The target was shikimate kinase from Flavobacteriales, an enzyme of aromatic amino acid biosynthesis. Its site was mostly helical, with hydrophobic patches bordered by charged and polar side chains.

Target sequence: MNHKILHLNDRHIFLIGMMGSGKTTIGQLLAKKIMLPFIDTDALIEHSEGLSIQEIFSTKGEEYFRSLEVKCLENILNSKSGQIVACGGGLPIIAGVMEQMKRAGIVVFLASDPELAYNRIQAKSNRPLLGQIESFSQLYNSRFQTYKNANITCVANGTPDEVVLLVLNALTQFEF

Starting design, a 78-residue minibinder: SKFMSEDFLLELLFLLIEEPDSFEELIEWVEEMIKRSKEVGNKPAEKFWKKFYEKSKDLSDIDEAFDALFDLIMEYAQ

Predicted complex (target, then binder):
Amino acid sequence: MNHKILHLNDRHIFLIGMMGSGKTTIGQLLAKKIMLPFIDTDALIEHSEGLSIQEIFSTKGEEYFRSLEVKCLENILNSKSGQIVACGGGLPIIAGVMEQMKRAGIVVFLASDPELAYNRIQAKSNRPLLGQIESFSQLYNSRFQTYKNANITCVANGTPDEVVLLVLNALTQFEF
Amino acid sequence: SKFMSEDFLLELLFLLIEEPDSFEELIEWVEEMIKRSKEVGNKPAEKFWKKFYEKSKDLSDIDEAFDALFDLIMEYAQ
């Protein structure tokens, strides 16, 4: 059952969730397993702009960055071939984007415990940032109501391989 | 008018937490952001980062710097 190739009929698979939820890692593994191309929207924006996401945020601002995200998504939606798309955390929050993604494919929310996701971010730094967990939870909570409108929610607490199998099983069970 | 929402600025905060390993690296990065904001003509961004830079002059601890950045974000959210 979980070894079967999905018949997506040129539909995309969009992975959404907070930073630290494993979207890129899970997306890359899933793409290898089902032999579809992998796209990361933040990586595409960095490539087209020649700047890091942080630099774009910091110097050009939110309206400019959201316009790049919308343009990036429009290019993906115009493709006739299904792709695995890791979405920047703010992309689904833009008005109308969740509906656009659902029309073009299957939206999968990788739901991590906010504390676990924060600990993954903190593990990348060389210092404890305990005072910032409240701010992270605030951001998570503000976005969660949108993320839960995904077609599929997968609890992303296990190993990457375990989570990929959960996502694959959910995709094979999904009916349009 | 605001150049970024609170949500966007909080996302930026958490992206920055992953990158600089030291207070010195963070301040060097902020200096570059001031320069880049001038080059692209984004006056609100230039003003924001200059204000953070001035707040950071009396700091030497990266955790204090991130706390100061969070406080500045919350000021701009009002």

All structures and binding outcomes here were computed, not measured in an assay. Each mutant was made from and compared with the best design so far, called the parent.

The first mutant combined M4N, L10N and E11Q. Binder Met4 had touched target Gly61 and Glu62, Leu10 had grazed target Leu139, and Glu11 had met target Met19 and Phe57 while salt-bridging Arg66 and Arg143. The predicted effect on binding was strongly detrimental. No reliable complex emerged, possibly owing to the lost charge, though no replacement was isolated.

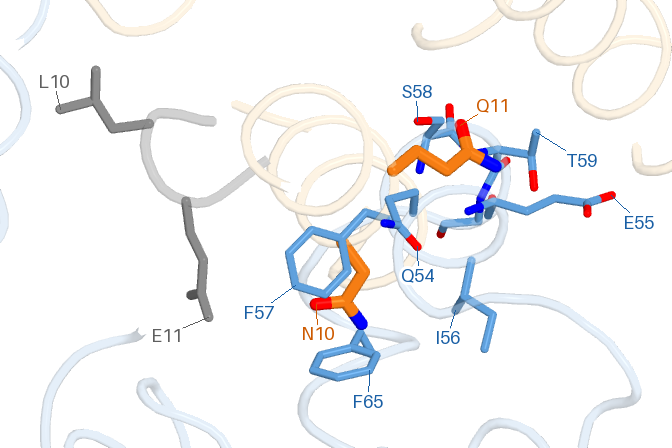
E11Q and L10N overlaid on the parent's pose near target Phe57 and Phe65, with old side chains gray, new ones orange and target residues blue. Throughout, dashed lines are the polar contacts of just the one model drawn; a bond that most other predictions lack is treated as absent in the text.

I17V, I62T and F66V altered binder residues near target Arg127, with Ile17 also contacting target Leu129 and Phe66 brushing target Gln132. The model suggested far lower affinity than before. It could not place the binder with confidence; the smaller side chains may have loosened the packing.

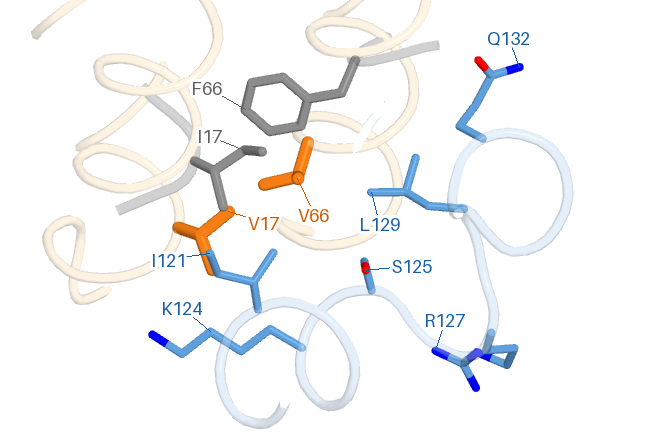
I17V and F66V near target Arg127, Leu129 and Gln132.

M33Q replaced a methionine in the binder's second helix that lay against target Glu55, Ser58 and Thr59. The computed consequence for complex formation was a large loss. The binding arrangement became uncertain, perhaps because an amide substituted poorly for nonpolar packing.

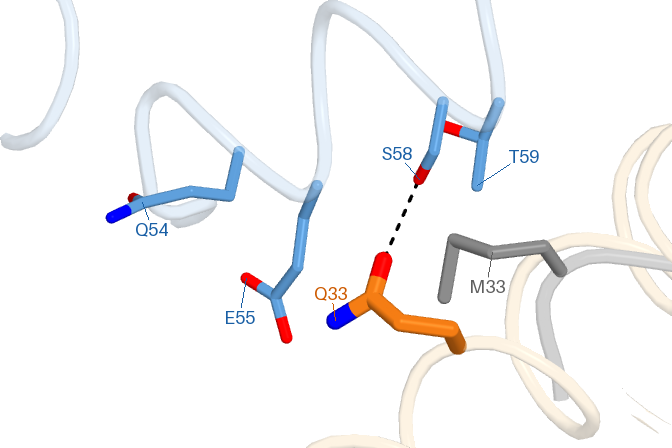
M33Q near target Glu55, Ser58 and Thr59.

L12N changed a first-helix leucine resting on target Gln54 and Phe57. As far as predicted binding went, it was highly detrimental. No dependable pose remained, and a short polar group probably suited the aromatic ring poorly.

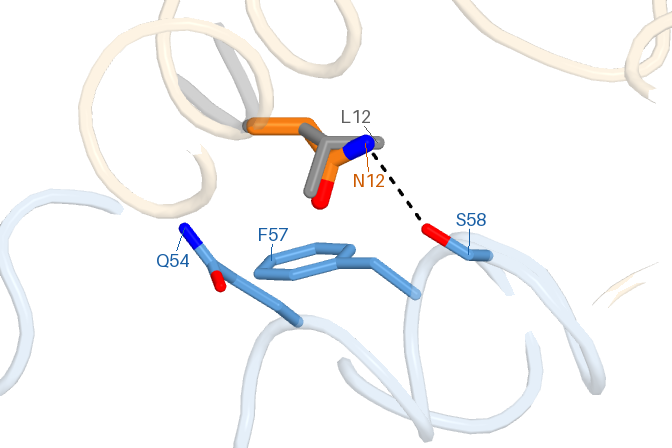
L12N near target Gln54, Phe57 and Ser58.

P20V replaced a loop proline whose backbone hydrogen-bonded to target Arg127. This mutant was expected to bind more tightly, and became the parent. The bond persisted, and binder Phe14 gained target Ile121 and Leu139, although binder Glu11 lost its bridge to target Arg66. A freer backbone may have let the first helix resettle.

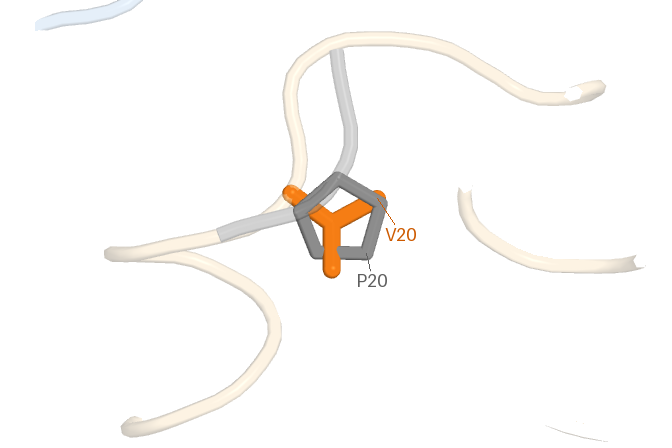
P20V, with no target residue close enough to draw.

L15Q, S37Q and F66Y came together. Binder Leu15 had covered target Met19, Gln54 and Phe57, while Ser37 and Phe66 only skimmed the target. The modelled effect on binding was unfavorable. The new residues hydrogen-bonded to target Gln54, Ser58 and Gln132, respectively, which may not have repaid the lost hydrophobic contact with Phe57.

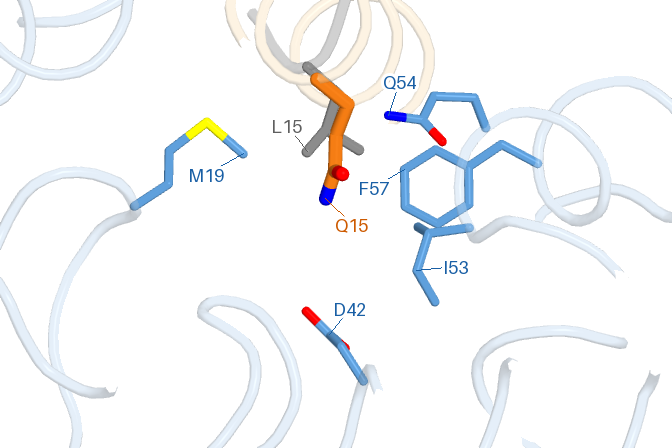
L15Q near target Met19, Ile53, Gln54 and Phe57.

E18D shortened a first-helix side chain touching target Ile121. The model left affinity about where it was, and the parent was kept. Aspartate retained that contact and added a backbone hydrogen bond to target Lys124, suggesting that the extra length mattered little.

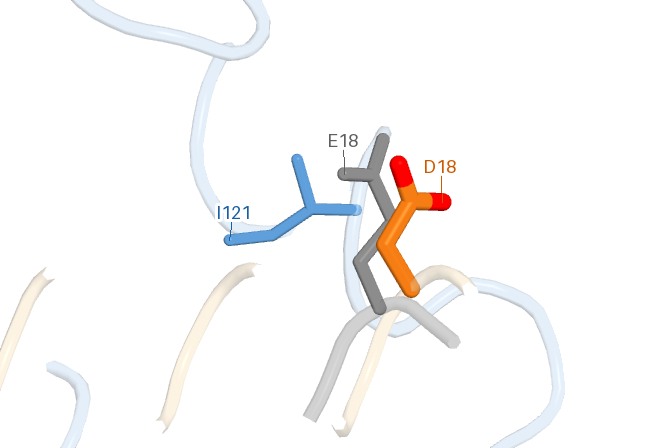
E18D beside target Ile121.

In the F8I, D21F and V40A mutant, binder Phe8 had spanned target Phe57, Gly61, Glu62, Phe65 and Arg66, Asp21 had lacked a steady partner, and Val40 had grazed target Thr59. The predicted result was a loss of binding. Isoleucine reached only target Phe57 and Glu62, making the missing ring a plausible but unproven cause.

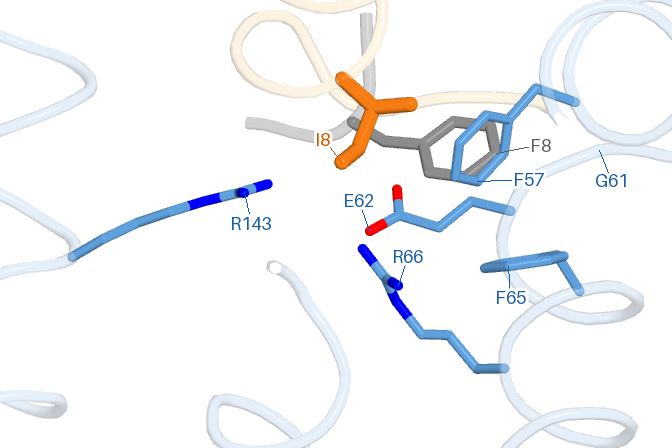
F8I near target Phe57, Glu62, Phe65 and Arg66.

R36K exchanged a second-helix arginine that salt-bridged target Glu55 and leaned on Thr59. For modelled binding it was beneficial, and it was carried forward. Lysine kept the bridge and gave up the threonine contact, which did not explain the gain.

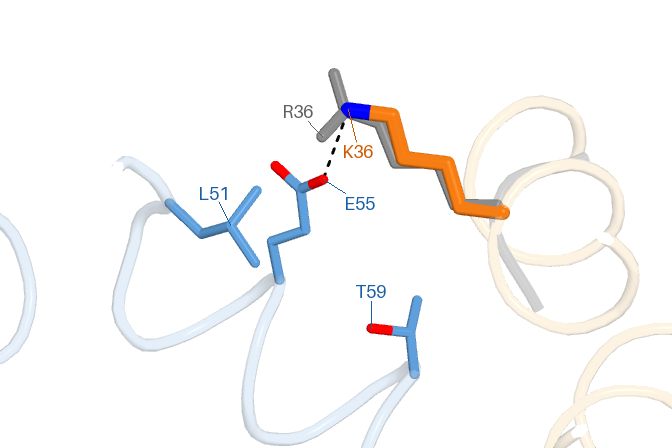
R36K near target Leu51, Glu55 and Thr59.

M33Q was tried on this new parent, where the methionine touched target Glu55 and Ser58. The mutant was expected to bind less tightly. Glutamine hydrogen-bonded to target Ser58 but lost Glu55, again suggesting that methionine's packing was worth more than a polar bond.

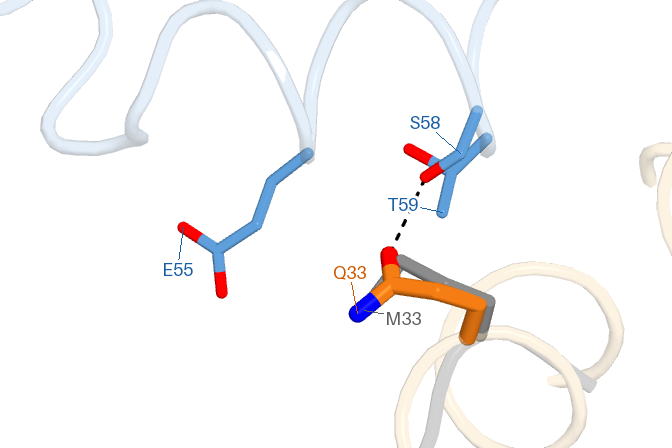
M33Q beside target Glu55, Ser58 and Thr59.

L12F enlarged the leucine facing target Gln54 and Phe57. Its computed effect on binding was severely detrimental. The ring added target Ser58, but binder Leu16 lost target Gln54. Taken with L12N, this implied that the position needed leucine's shape as well as its hydrophobicity.

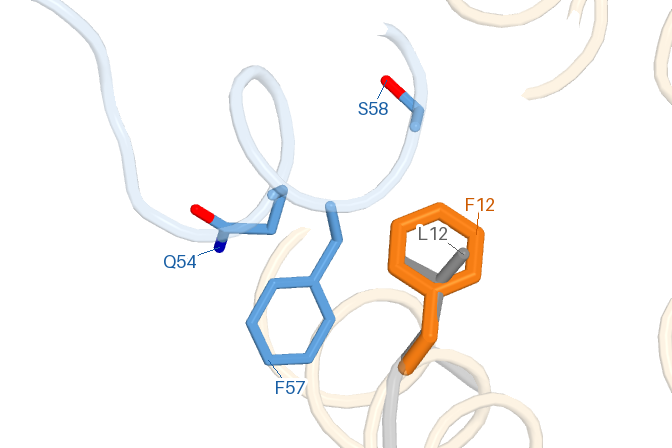
L12F near target Gln54, Phe57 and Ser58.

F8I, E11Q, L15V and E18Y all fell in the first helix. Binder Phe8, Glu11 and Leu15 had shared target Phe57, with Glu11 bridging to target Arg143 and Glu18 touching target Ile121. The model indicated much lower affinity. It gave no trustworthy complex, plausibly because nonpolar bulk and charge pairing were removed together.

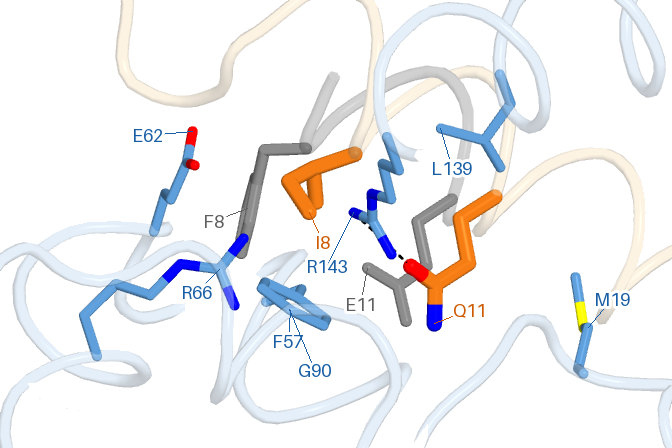
F8I and E11Q near target Phe57, Arg66 and Arg143.

M4D, S5K, E19D and N42D followed. In the binder's loops, Ser5 had hydrogen-bonded to target Glu62 and Asn42 to the backbone of target Thr59; binder Met4 and Glu19 made only glancing contacts. The predicted consequence was a large loss of binding. Binder Asp19 bonded to target Gln54, but both loop attachments vanished, as did binder Asp7's bridges to target Arg66 and Arg143. Any of these losses could have contributed.

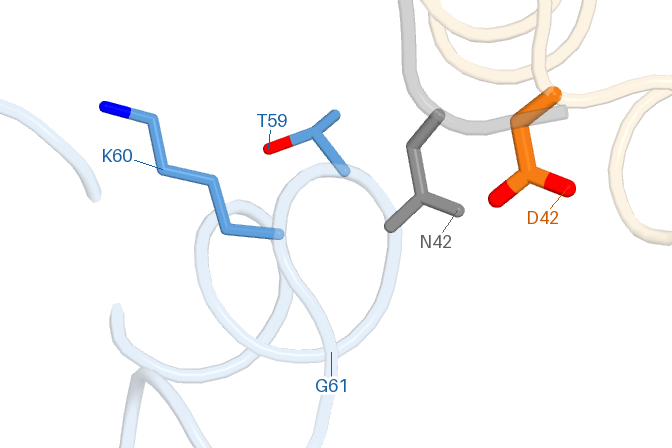
N42D near target Thr59, Lys60 and Gly61.

L15G removed the side chain lying over target Met19, Gln54 and Phe57. As far as computed binding went, it was detrimental. Glycine scarcely reached the target, probably leaving hydrophobic surface uncovered, and it also tends to destabilize helices.

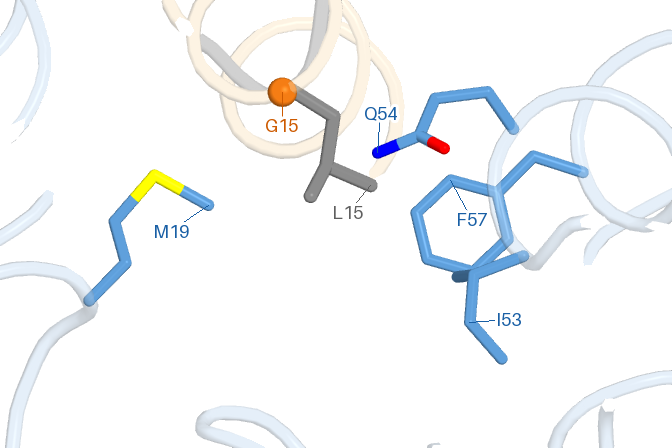
L15G near target Met19, Gln54 and Phe57.

E11M, L16M, W29E and D67P spanned three helices. Binder Glu11 had engaged target Phe57 and Arg143, Leu16 and Trp29 had shared target Gln54, and Asp67 had hydrogen-bonded to target Gln132. The mutant was expected to bind far less tightly than the parent. Its placement was unresolved; the lost salt bridge, missing tryptophan and proline within a helix were all possible causes.

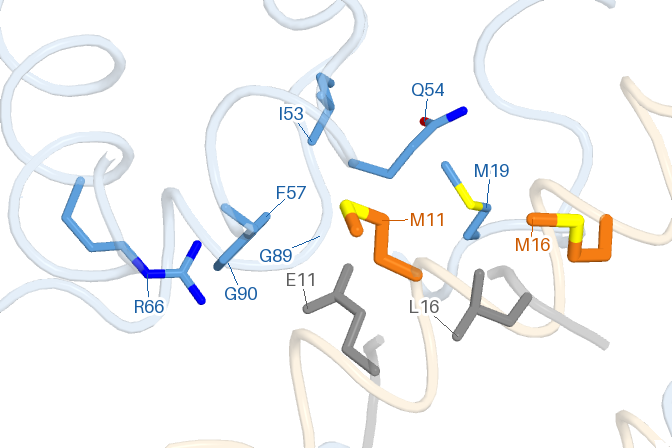
E11M and L16M near target Gln54, Phe57 and Arg66.

F3W, E32K and M33Q were combined. Binder Phe3 had brushed target Glu62, Glu32 had no lasting contact, and Met33 had met target Glu55 and Ser58. The predicted effect on binding was detrimental. Tryptophan reached target Ser58 and Gly61, while glutamine behaved as it had alone on this parent and may have accounted for the decline.

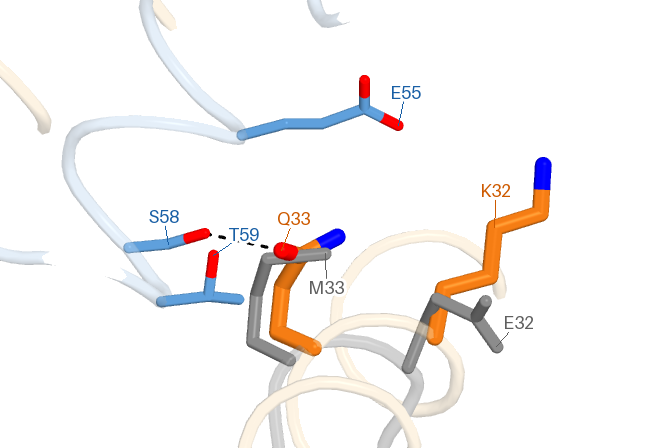
M33Q and E32K with target Glu55, Ser58 and Thr59.

L15G was next joined by E19K and S37T. Binder Leu15 had covered target Met19, Gln54 and Phe57, Glu19 had grazed target Gln54 and Lys124, and Ser37 had skimmed target Ser58 and Thr59. The model suggested higher affinity, and all three were kept. Threonine settled against target Thr59, glycine and lysine made only faint contacts, and binder Glu11 regained target Arg66. Since L15G alone had been unfavorable despite restoring that same bridge, one or both companions presumably compensated.

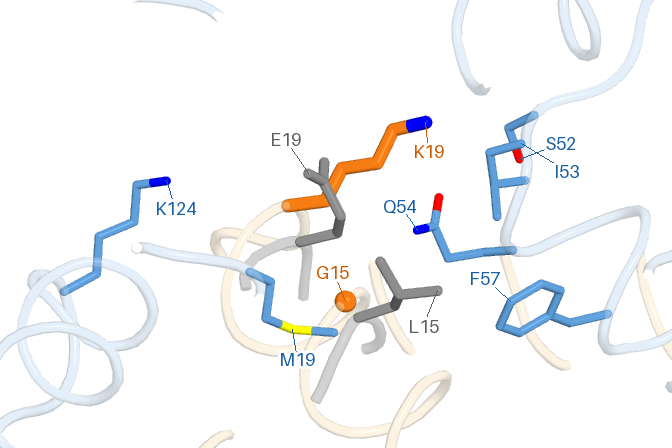
L15G and E19K near target Met19, Ser52, Gln54 and Lys124.

I17M, L26F, V40L and F70L were made on that parent. Binder Ile17 had touched target Gln122, Leu26 had no steady partner, Val40 had grazed target Thr59, and Phe70 had covered target Gly131, Gln132 and Ser135. The computed consequence for complex formation was a gain, and all four were retained. Methionine added target Tyr118 and Gln132, binder Leu40 rested on target Thr59, Phe26 stayed off the interface, and Leu70 lost target Ser135. Longer reach at positions 17 and 40 may have helped, though neither replacement was tested alone.

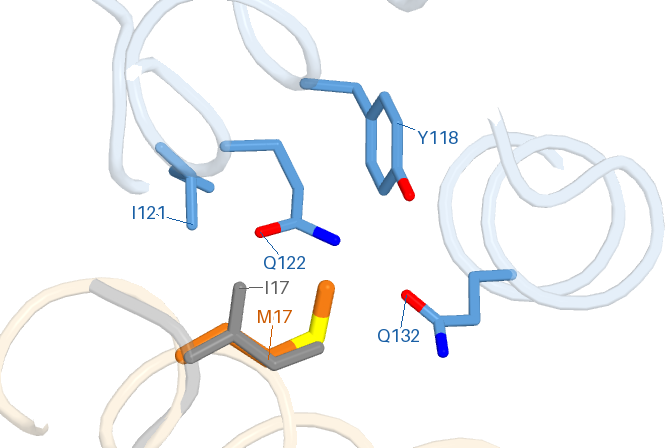
I17M near target Tyr118, Ile121, Gln122 and Gln132.

That mutant was the best overall, with a confidently modelled interface and far better predicted binding than the start. It carried L15G, I17M, E19K, P20V, L26F, R36K, S37T, V40L and F70L.

Final sequence: SKFMSEDFLLELLFGLMEKVDSFEEFIEWVEEMIKKTKELGNKPAEKFWKKFYEKSKDLSDIDEAFDALLDLIMEYAQ

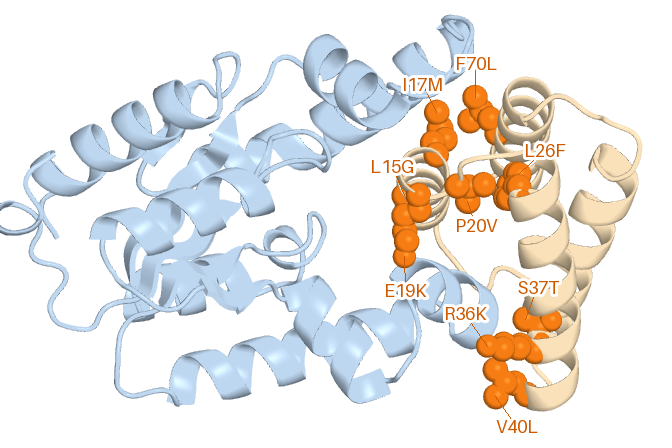
The final complex, with the target pale blue, the binder pale orange and side chains differing from the start as orange spheres.

The predictions favored a binder whose first helix surrounded target Phe57 with an aromatic Phe8, an aliphatic Leu12 and an acidic Glu11, the last paired with target Arg66 and Arg143. Further along, hydrophobic binder Phe14 and Met17 covered the patch around target Tyr118. Target Glu55, Ser58 and Thr59 were best met by nonpolar packing from binder Trp29, Met33 and Leu40, a threonine at 37 and a lysine's charge at 36. Valine was preferred to proline at binder position 20.

Single replacements argued against asparagine or phenylalanine at binder position 12, glutamine at 33 and an unaccompanied glycine at 15. With less certainty, combined mutants argued against shrinking binder Phe8, neutralizing Glu11 or giving up the loop hydrogen bonds of Ser5 and Asn42. Overall, the predictions favored keeping well-fitted nonpolar contacts over trading them for new hydrogen bonds.